User: The target is Toxin ParE1/3/4 from Alphaproteobacteria.

Target sequence: MKIRRLPQAIRDVDDIWLYIARHDPDAATRLVERLVSSVARLADYSESGPARPEIGAGARSVTVGNYLVLYRVERDSVDIVRVVHGAQDSLGLLP

Starting minibinder: RSVLEMSIYELAEEILEEALDELEGVDDPDEIREILKDVFAEVGEEAAEEVEDPERRRLVRAKFRFAETYLASFPADSDSFEELLERVRAAR

Structure prediction before any mutation:
Amino acid sequence: MKIRRLPQAIRDVDDIWLYIARHDPDAATRLVERLVSSVARLADYSESGPARPEIGAGARSVTVGNYLVLYRVERDSVDIVRVVHGAQDSLGLLP
Amino acid sequence: RSVLEMSIYELAEEILEEALDELEGVDDPDEIREILKDVFAEVGEEAAEEVEDPERRRLVRAKFRFAETYLASFPADSDSFEELLERVRAAR
């Protein structure tokens, strides 16, 4: 399956990187590398993340450190919808 | 505007614009990746050299590594990457 990153998910990662990088740029980049690796595995293991129906129909998530990668499995792609801090309220995050 | 304040989309557009001549007629995803990697390295070092403060210089280098790593995870034929490339080509 293809990985498709929606614009909001790309901006989420950019915001997270900058938030961490102001204090520790190397830690920020290491987190992004972990996010990229976890997302890449979803191409082959698209249903590995637990279902999250409270967030939206078809929503799933995987955890990377203190962050959740919110995604949906589509016909020909895994759509990465959001990347949020694990303590953040997830209601209304999916389109 | 400083590089640190640019979104990853804005940075990617700058890198793609810088690389457009080298990308002309290139369809092989591995060649595209190699060209973009080289352009990221060149622009990143030029941007870092303009920064006098060592901590800000380190952050600028980190920003370019972050942008390269994250954008390189987009397959060249993905809808997201193709949309970005087409926007940049259309702006010319």
């Amino acid at each position: 399956m293809k990985i498709r990153r929606l614009p909001q998910a790309i901006r989420d990662v950019d915001d997270i990187w900058l938030y961490i990088a102001r204090h520790d740029p190397d830690a920020a980049t290491r987190l992004v590398e972990r996010l990229v690796s976890s997302v890449a595995r979803l191409a082959d293991y698209s249903e590995s993340g637990p279902a999250r129906p409270e967030i939206g129909a078809g929503a799933r998530s995987v955890t990377v450190g203190n962050y959740l990668v919110l995604y949906r499995v589509e016909r020909d792609s895994v759509d990465i919808v959001r990347v949020v801090h694990g303590a953040q309220d997830s209601l209304g995050l999916l389109p | 505007r400083s590089v640190l304040e640019m979104s990853i989309y804005e940075l990617a557009e700058e890198i793609l614009e810088e690389a457009l001549d080298e990308l002309e007629g290139v369809d092989d995803p591995d060649e595209i990746r190699e060209i973009l990697k080289d352009v990221f390295a060149e622009v990143g070092e030029e941007a870092a050299e303009e920064v006098e403060d060592p901590e800000r210089r380190r952050l600028v280098r980190a920003k370019f590594r972050f942008a390269e790593t994250y954008l390189a995870s987009f397959p060249a034929d993905s809808d997201s990457f193709e949309e970005l490339l087409e926007r940049v080509r259309a702006a010319r």

Every structure and binding effect here is computed, not measured.

The first trial is E49→S, at a binder position in helix 2 with no lasting target contact. Would it make the binder better?

Model: Probably not; it looks unchanged. Serine also stays clear of the target, which likely explains the tie. The starting design remains the incumbent.

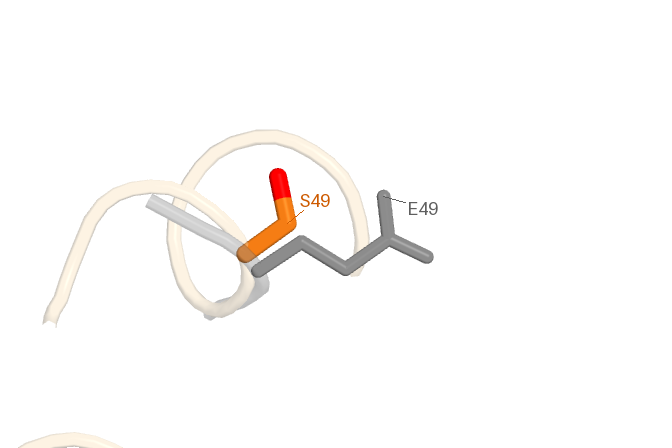
E49→S, with the old side chain gray and the new one orange; target residues, blue in close-ups, are too distant to appear. Throughout, dashed lines are the polar contacts of just the one model drawn; a bond that most other predictions lack is treated as absent in the text.

User: Binder F66, in helix 3, rests against target V13, D14, W17 and V32. Does F66→M disrupt association?

Model: No, predicted association is unaffected, and the incumbent stays. Methionine keeps target W17 and V32. Binder K63 loses its salt bridge to target D14, while binder D77 gains one to target R5. A flexible hydrophobic side chain seems adequate here.

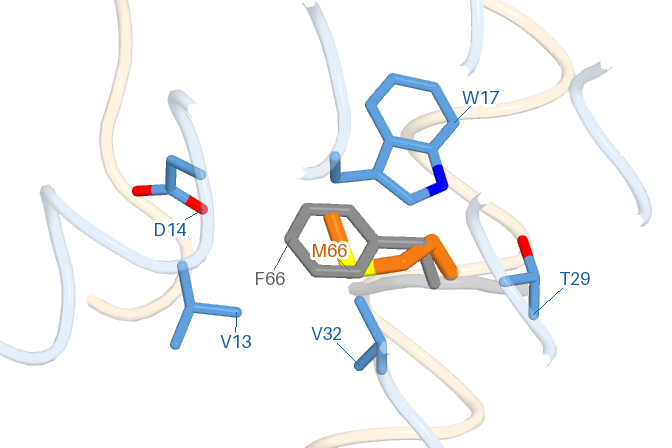
F66→M beside target V13, D14, W17 and V32.

User: Besides pairing with target D14, binder K63 in helix 3 touches target W17. Does K63→M improve complementarity?

Model: No, predicted binding worsens. Methionine still meets W17 but cannot form the salt bridge. Since the previous trial loses that bridge harmlessly, the positive charge may matter more than the exact pairing.

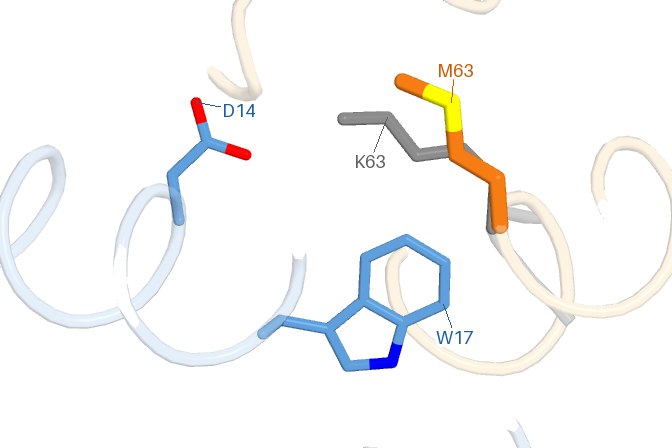
K63→M beside target D14 and W17.

User: Binder Y9, in helix 1, touches target P7 and I10. In helix 3, F66 covers the target's W17 patch, Y70 meets target R5, I10, V13, V32 and V36, and F74 meets target R5 and I10. Would Y9→I + F66→Q + Y70→W + F74→W make the binder better?

Model: Probably not; it looks worse. The binder cannot be placed reliably, so the new contacts are unknown. Replacing four aromatic residues together may upset the fit.

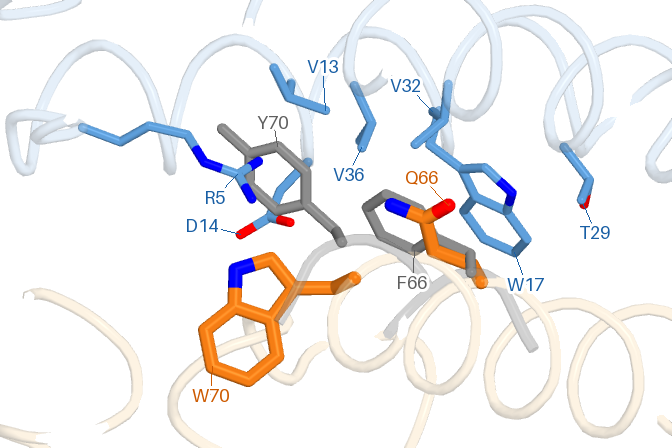
F66→Q + Y70→W near target R5, V13, W17, V32 and V36.

User: Binder L59, in helix 3, lies against target A21 and P25. Does L59→W disrupt association?

Model: No, modelled association is about the same, so leucine stays. Tryptophan keeps target P25 and trades A21 for R22, suggesting room for bulk but no reward.

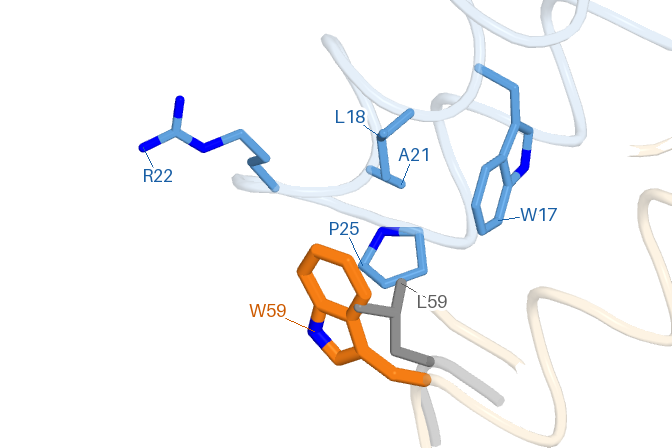
L59→W near target A21, R22 and P25.

User: Does F66→K, at the binder position facing target V13, D14, W17 and V32, improve complementarity?

Model: No, predicted binding worsens sharply, and no dependable pose emerges. Burying a charge among hydrophobic residues is probably costly, even with the acidic D14 nearby.

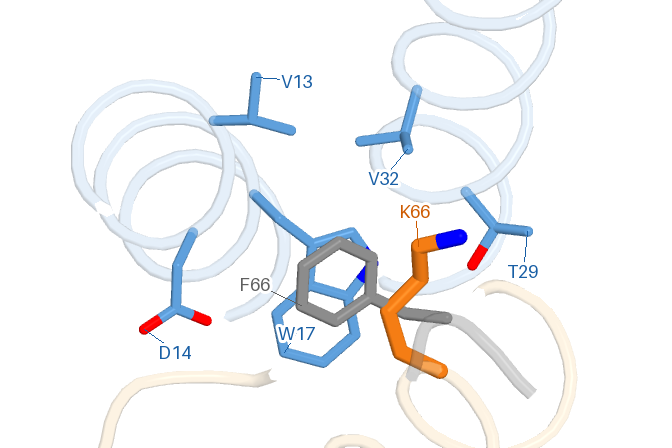
F66→K beside target V13, D14, W17 and V32.

User: Binder T69, in helix 3, only grazes target E33. Would T69→I make the binder better?

Model: Probably, yes, and this becomes the incumbent. Isoleucine brushes target T29 and E33, binder D77 gains target I3, and binder K63 loses its salt bridge. These contacts hardly explain the gain; isoleucine's greater hydrophobicity or helix propensity may contribute.

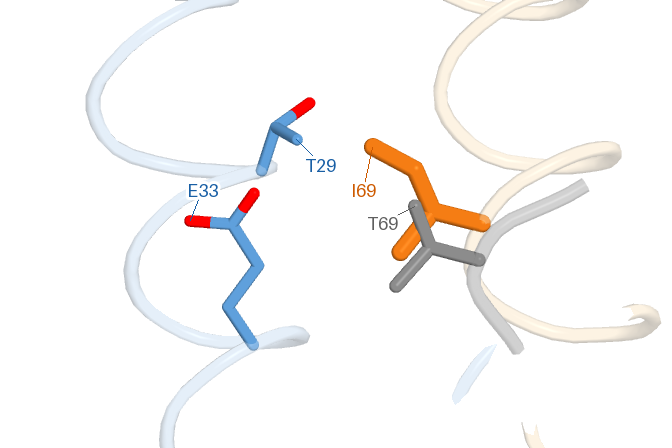
T69→I beside target T29 and E33.

User: Binder F66 and Y70 cover the target patch around V13 and V32. In helix 4, binder E83 pairs with target K2, while binder L84 has no regular partner. Does F66→G + Y70→E + E83→K + L84→Y disrupt association?

Model: Yes, predicted association is severely disrupted, with no trustworthy pose. Removing two rings and reversing a charge near K2 could all hurt, but their effects cannot be separated.

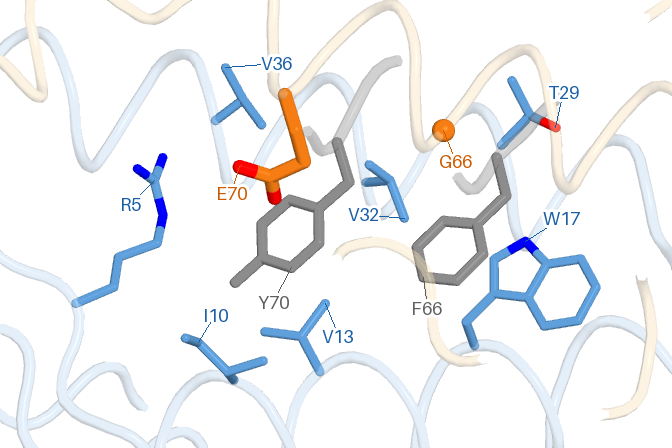
F66→G + Y70→E near target R5, V13, W17, V32 and V36.

User: Binder D77, in helix 3, touches target I3 and A40, shares a backbone hydrogen bond with I3 and pairs with target R5. Binder F66 sits on the target's W17 patch. Does F66→H + D77→Y improve complementarity?

Model: No, computed binding worsens. Histidine keeps only target W17 and V32, and tyrosine only packing with I3. Binder Y70 leaves target V32 and V36. These losses plausibly outweigh a new salt bridge from binder R65 to target E33.

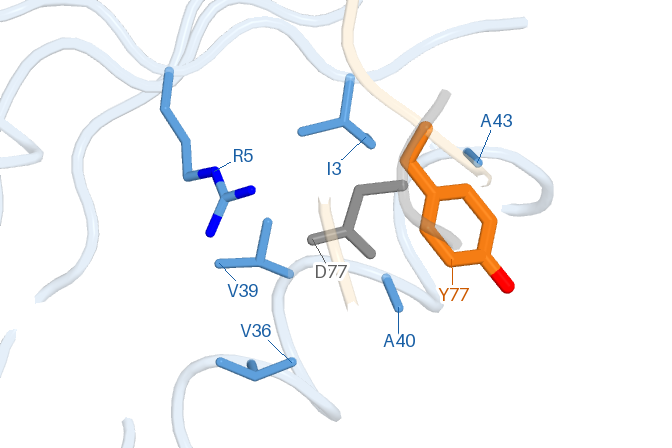
D77→Y near target I3, R5 and A40.

User: Binder R58 in helix 3, and S80 and A91 in helix 4, lack steady contacts in the incumbent, while F66 meets target V13, D14, W17 and V32. Would R58→K + F66→Y + S80→D + A91→S make the binder better?

Model: Probably, yes; all four substitutions carry forward. Y66 keeps those partners and hydrogen-bonds to both the backbone and side chain of target D14. Binder K58 reaches target P25, D80 skims target K2 and I3, and S91 stays free. The pose shifts: binder L59 gains target W17, I69 gains target V36, and Y70 loses target R5, V13 and V32. The added hydroxyl is a tempting explanation, but this trial does not isolate it.

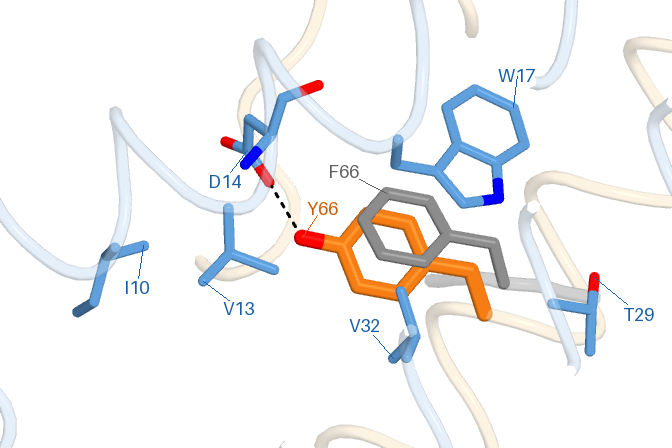
F66→Y beside target V13, D14, W17 and V32.

User: Binder K63 now contacts only target W17. Does K63→Y disrupt association?

Model: Yes, association is predicted to weaken. Tyrosine also touches W17, so contacts do not explain it. As with methionine, losing a positive charge near target D14 and the W17 ring may be the cost.

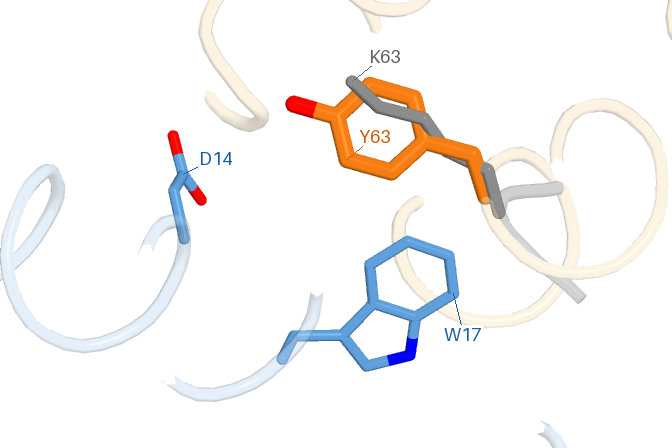
K63→Y beside target D14 and W17.

User: Binder Y66 covers the hydrophobic patch and hydrogen-bonds to target D14. Does Y66→V improve complementarity?

Model: No, predicted binding is unchanged, and tyrosine stays. Valine meets target W17, T29 and V32 without those hydrogen bonds. Other contacts rearrange, with binder S7, I8 and Y9 gaining target D14, W17 and R5 respectively, perhaps in compensation.

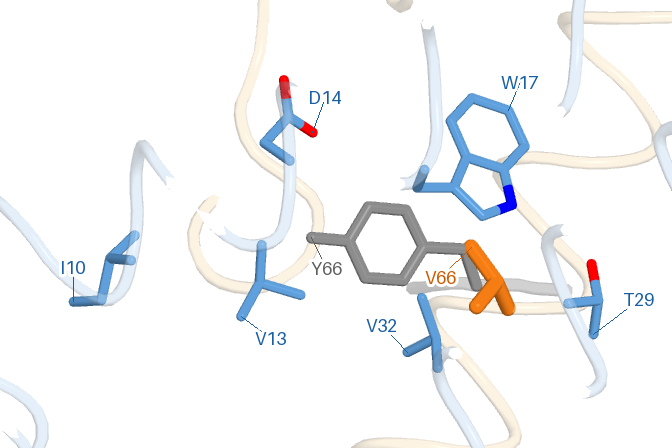
Y66→V near target D14, W17, T29 and V32.

User: Along binder helix 3, K58 touches target P25, R65 grazes target T29, I69 meets target E33 and V36, and S73 touches V36 and hydrogen-bonds to target R5. Would K58→R + R65→Q + I69→Y + S73→N make the binder better?

Model: Probably not; it looks worse. Arginine keeps P25, glutamine disengages, tyrosine retains only E33, and asparagine loses the R5 bond and just brushes V36. Binder Y66 also loses some contact. Larger side chains at 69 and 73 may fit poorly.

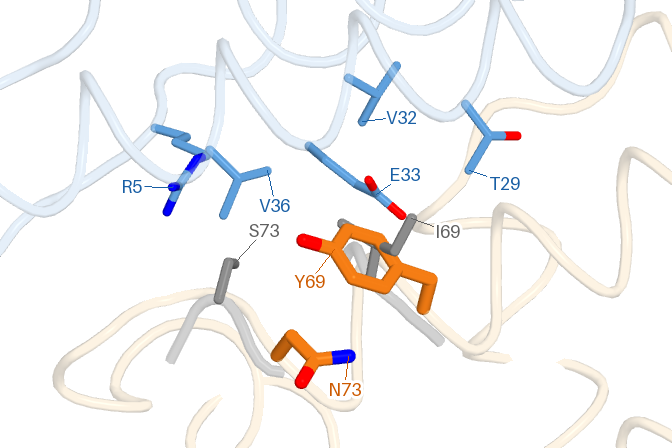
I69→Y + S73→N near target R5, E33 and V36.

User: Binder I8, in helix 1, rests on target D14 and hydrogen-bonds to it through its own backbone. Does I8→V disrupt association?

Model: No, predicted association is promoted, giving a new incumbent. Valine preserves both interactions, while binder L59 gains target L18 and binder E83 pairs with target K2. The smaller side chain may let the binder settle better.

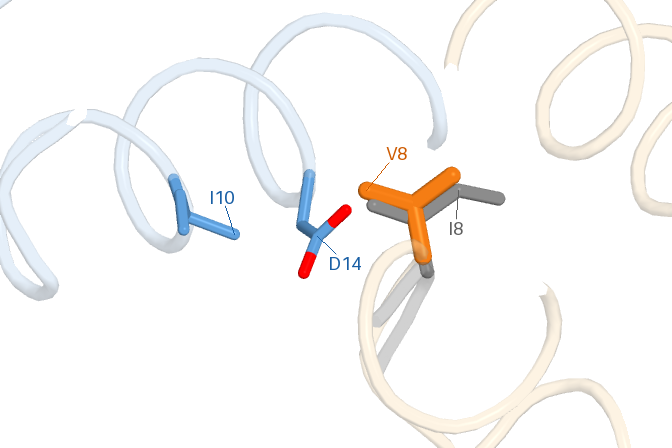
I8→V beside target I10 and D14.

User: Binder I69 now meets target V32 and E33, and binder S73 still engages target R5 and V36. Does I69→D + S73→H improve complementarity?

Model: No, modelled binding is far worse. Aspartate puts a negative charge beside target E33, histidine finds no stable partner, and the previous trial's added contacts vanish. Repulsion and the lost R5 hydrogen bond may both contribute.

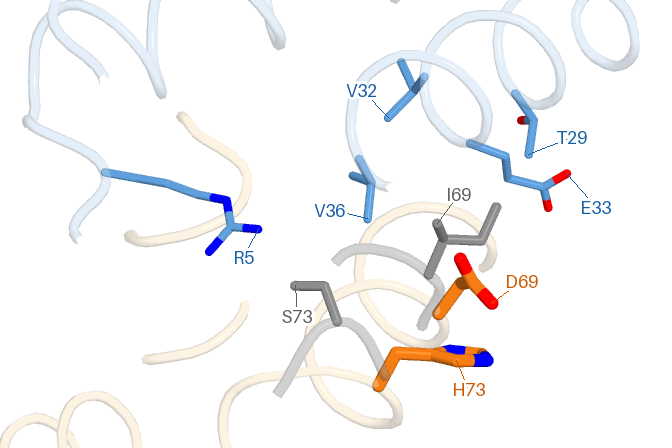
I69→D + S73→H near target R5, V32, E33 and V36.

User: Binder D27, in a loop, has no persistent target contact, and F74 now just grazes target R5. Would D27→S + F74→L make the binder better?

Model: Probably, yes; both join the incumbent. Serine stays free and leucine still grazes R5. Binder D79 replaces E83 as the salt-bridge partner of target K2, and binder L59 leaves target L18. The contacts offer no clear reason for the gain.

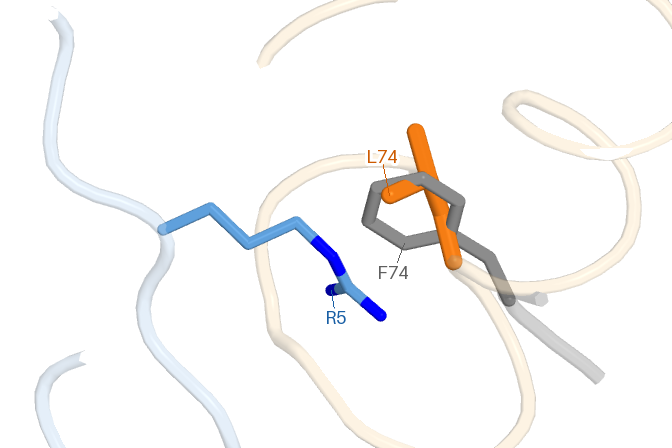
F74→L beside target R5.

User: Binder S78, in a loop, lightly touches target K2 and I3. Does S78→M disrupt association?

Model: Yes, association is expected to suffer, so serine stays. Methionine loses even those light contacts; the loop may prefer a small polar residue.

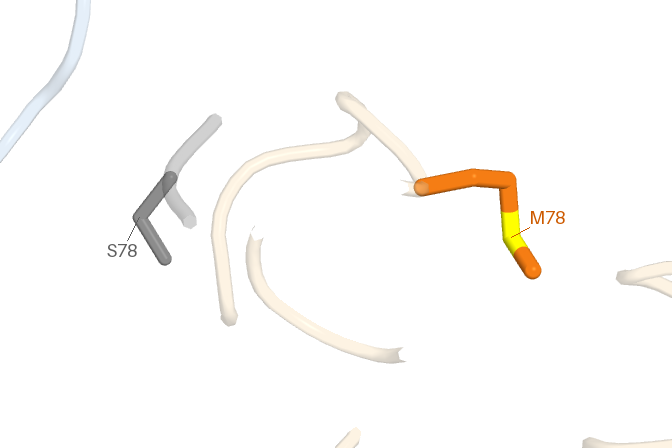
S78→M, with no target residue near enough to show.

User: Which design is best overall, and what does this target want?

Model: The best combines I8→V + D27→S + R58→K + F66→Y + T69→I + F74→L + S80→D + A91→S. It is predicted to be far better than the start, with a confidently modelled interface.

Final sequence: RSVLEMSVYELAEEILEEALDELEGVSDPDEIREILKDVFAEVGEEAAEEVEDPERRKLVRAKFRYAEIYLASLPADSDDFEELLERVRASR

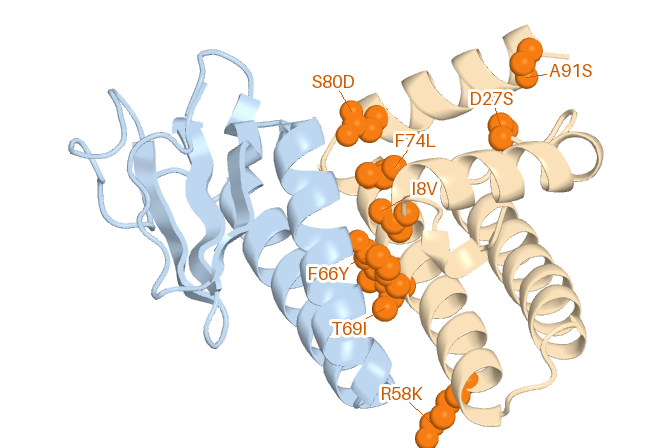
The final complex, with the target pale blue, the binder pale orange and substituted side chains as orange spheres.

The predictions favor an interface carried by binder helix 3. Position 66 needs hydrophobic character against target W17 and V32: tyrosine adds hydrogen bonds to target D14, though valine ties with it, as methionine does with phenylalanine. Around it, they favor leucine at 59 against target W17, A21 and R22, lysine at 63 against W17, and isoleucine at 69 against target V32, E33 and V36.

Polar contacts complete the modelled site: the backbone of binder V8 to target D14, binder S73 to target R5, binder R65 to target E33, and binder D79 to target K2.

The predictions disfavor lysine at 66, methionine or tyrosine at 63, and methionine at 78. Less certainly, because the evidence comes from combined substitutions, they also disfavor an acid at 69 and larger side chains at 73.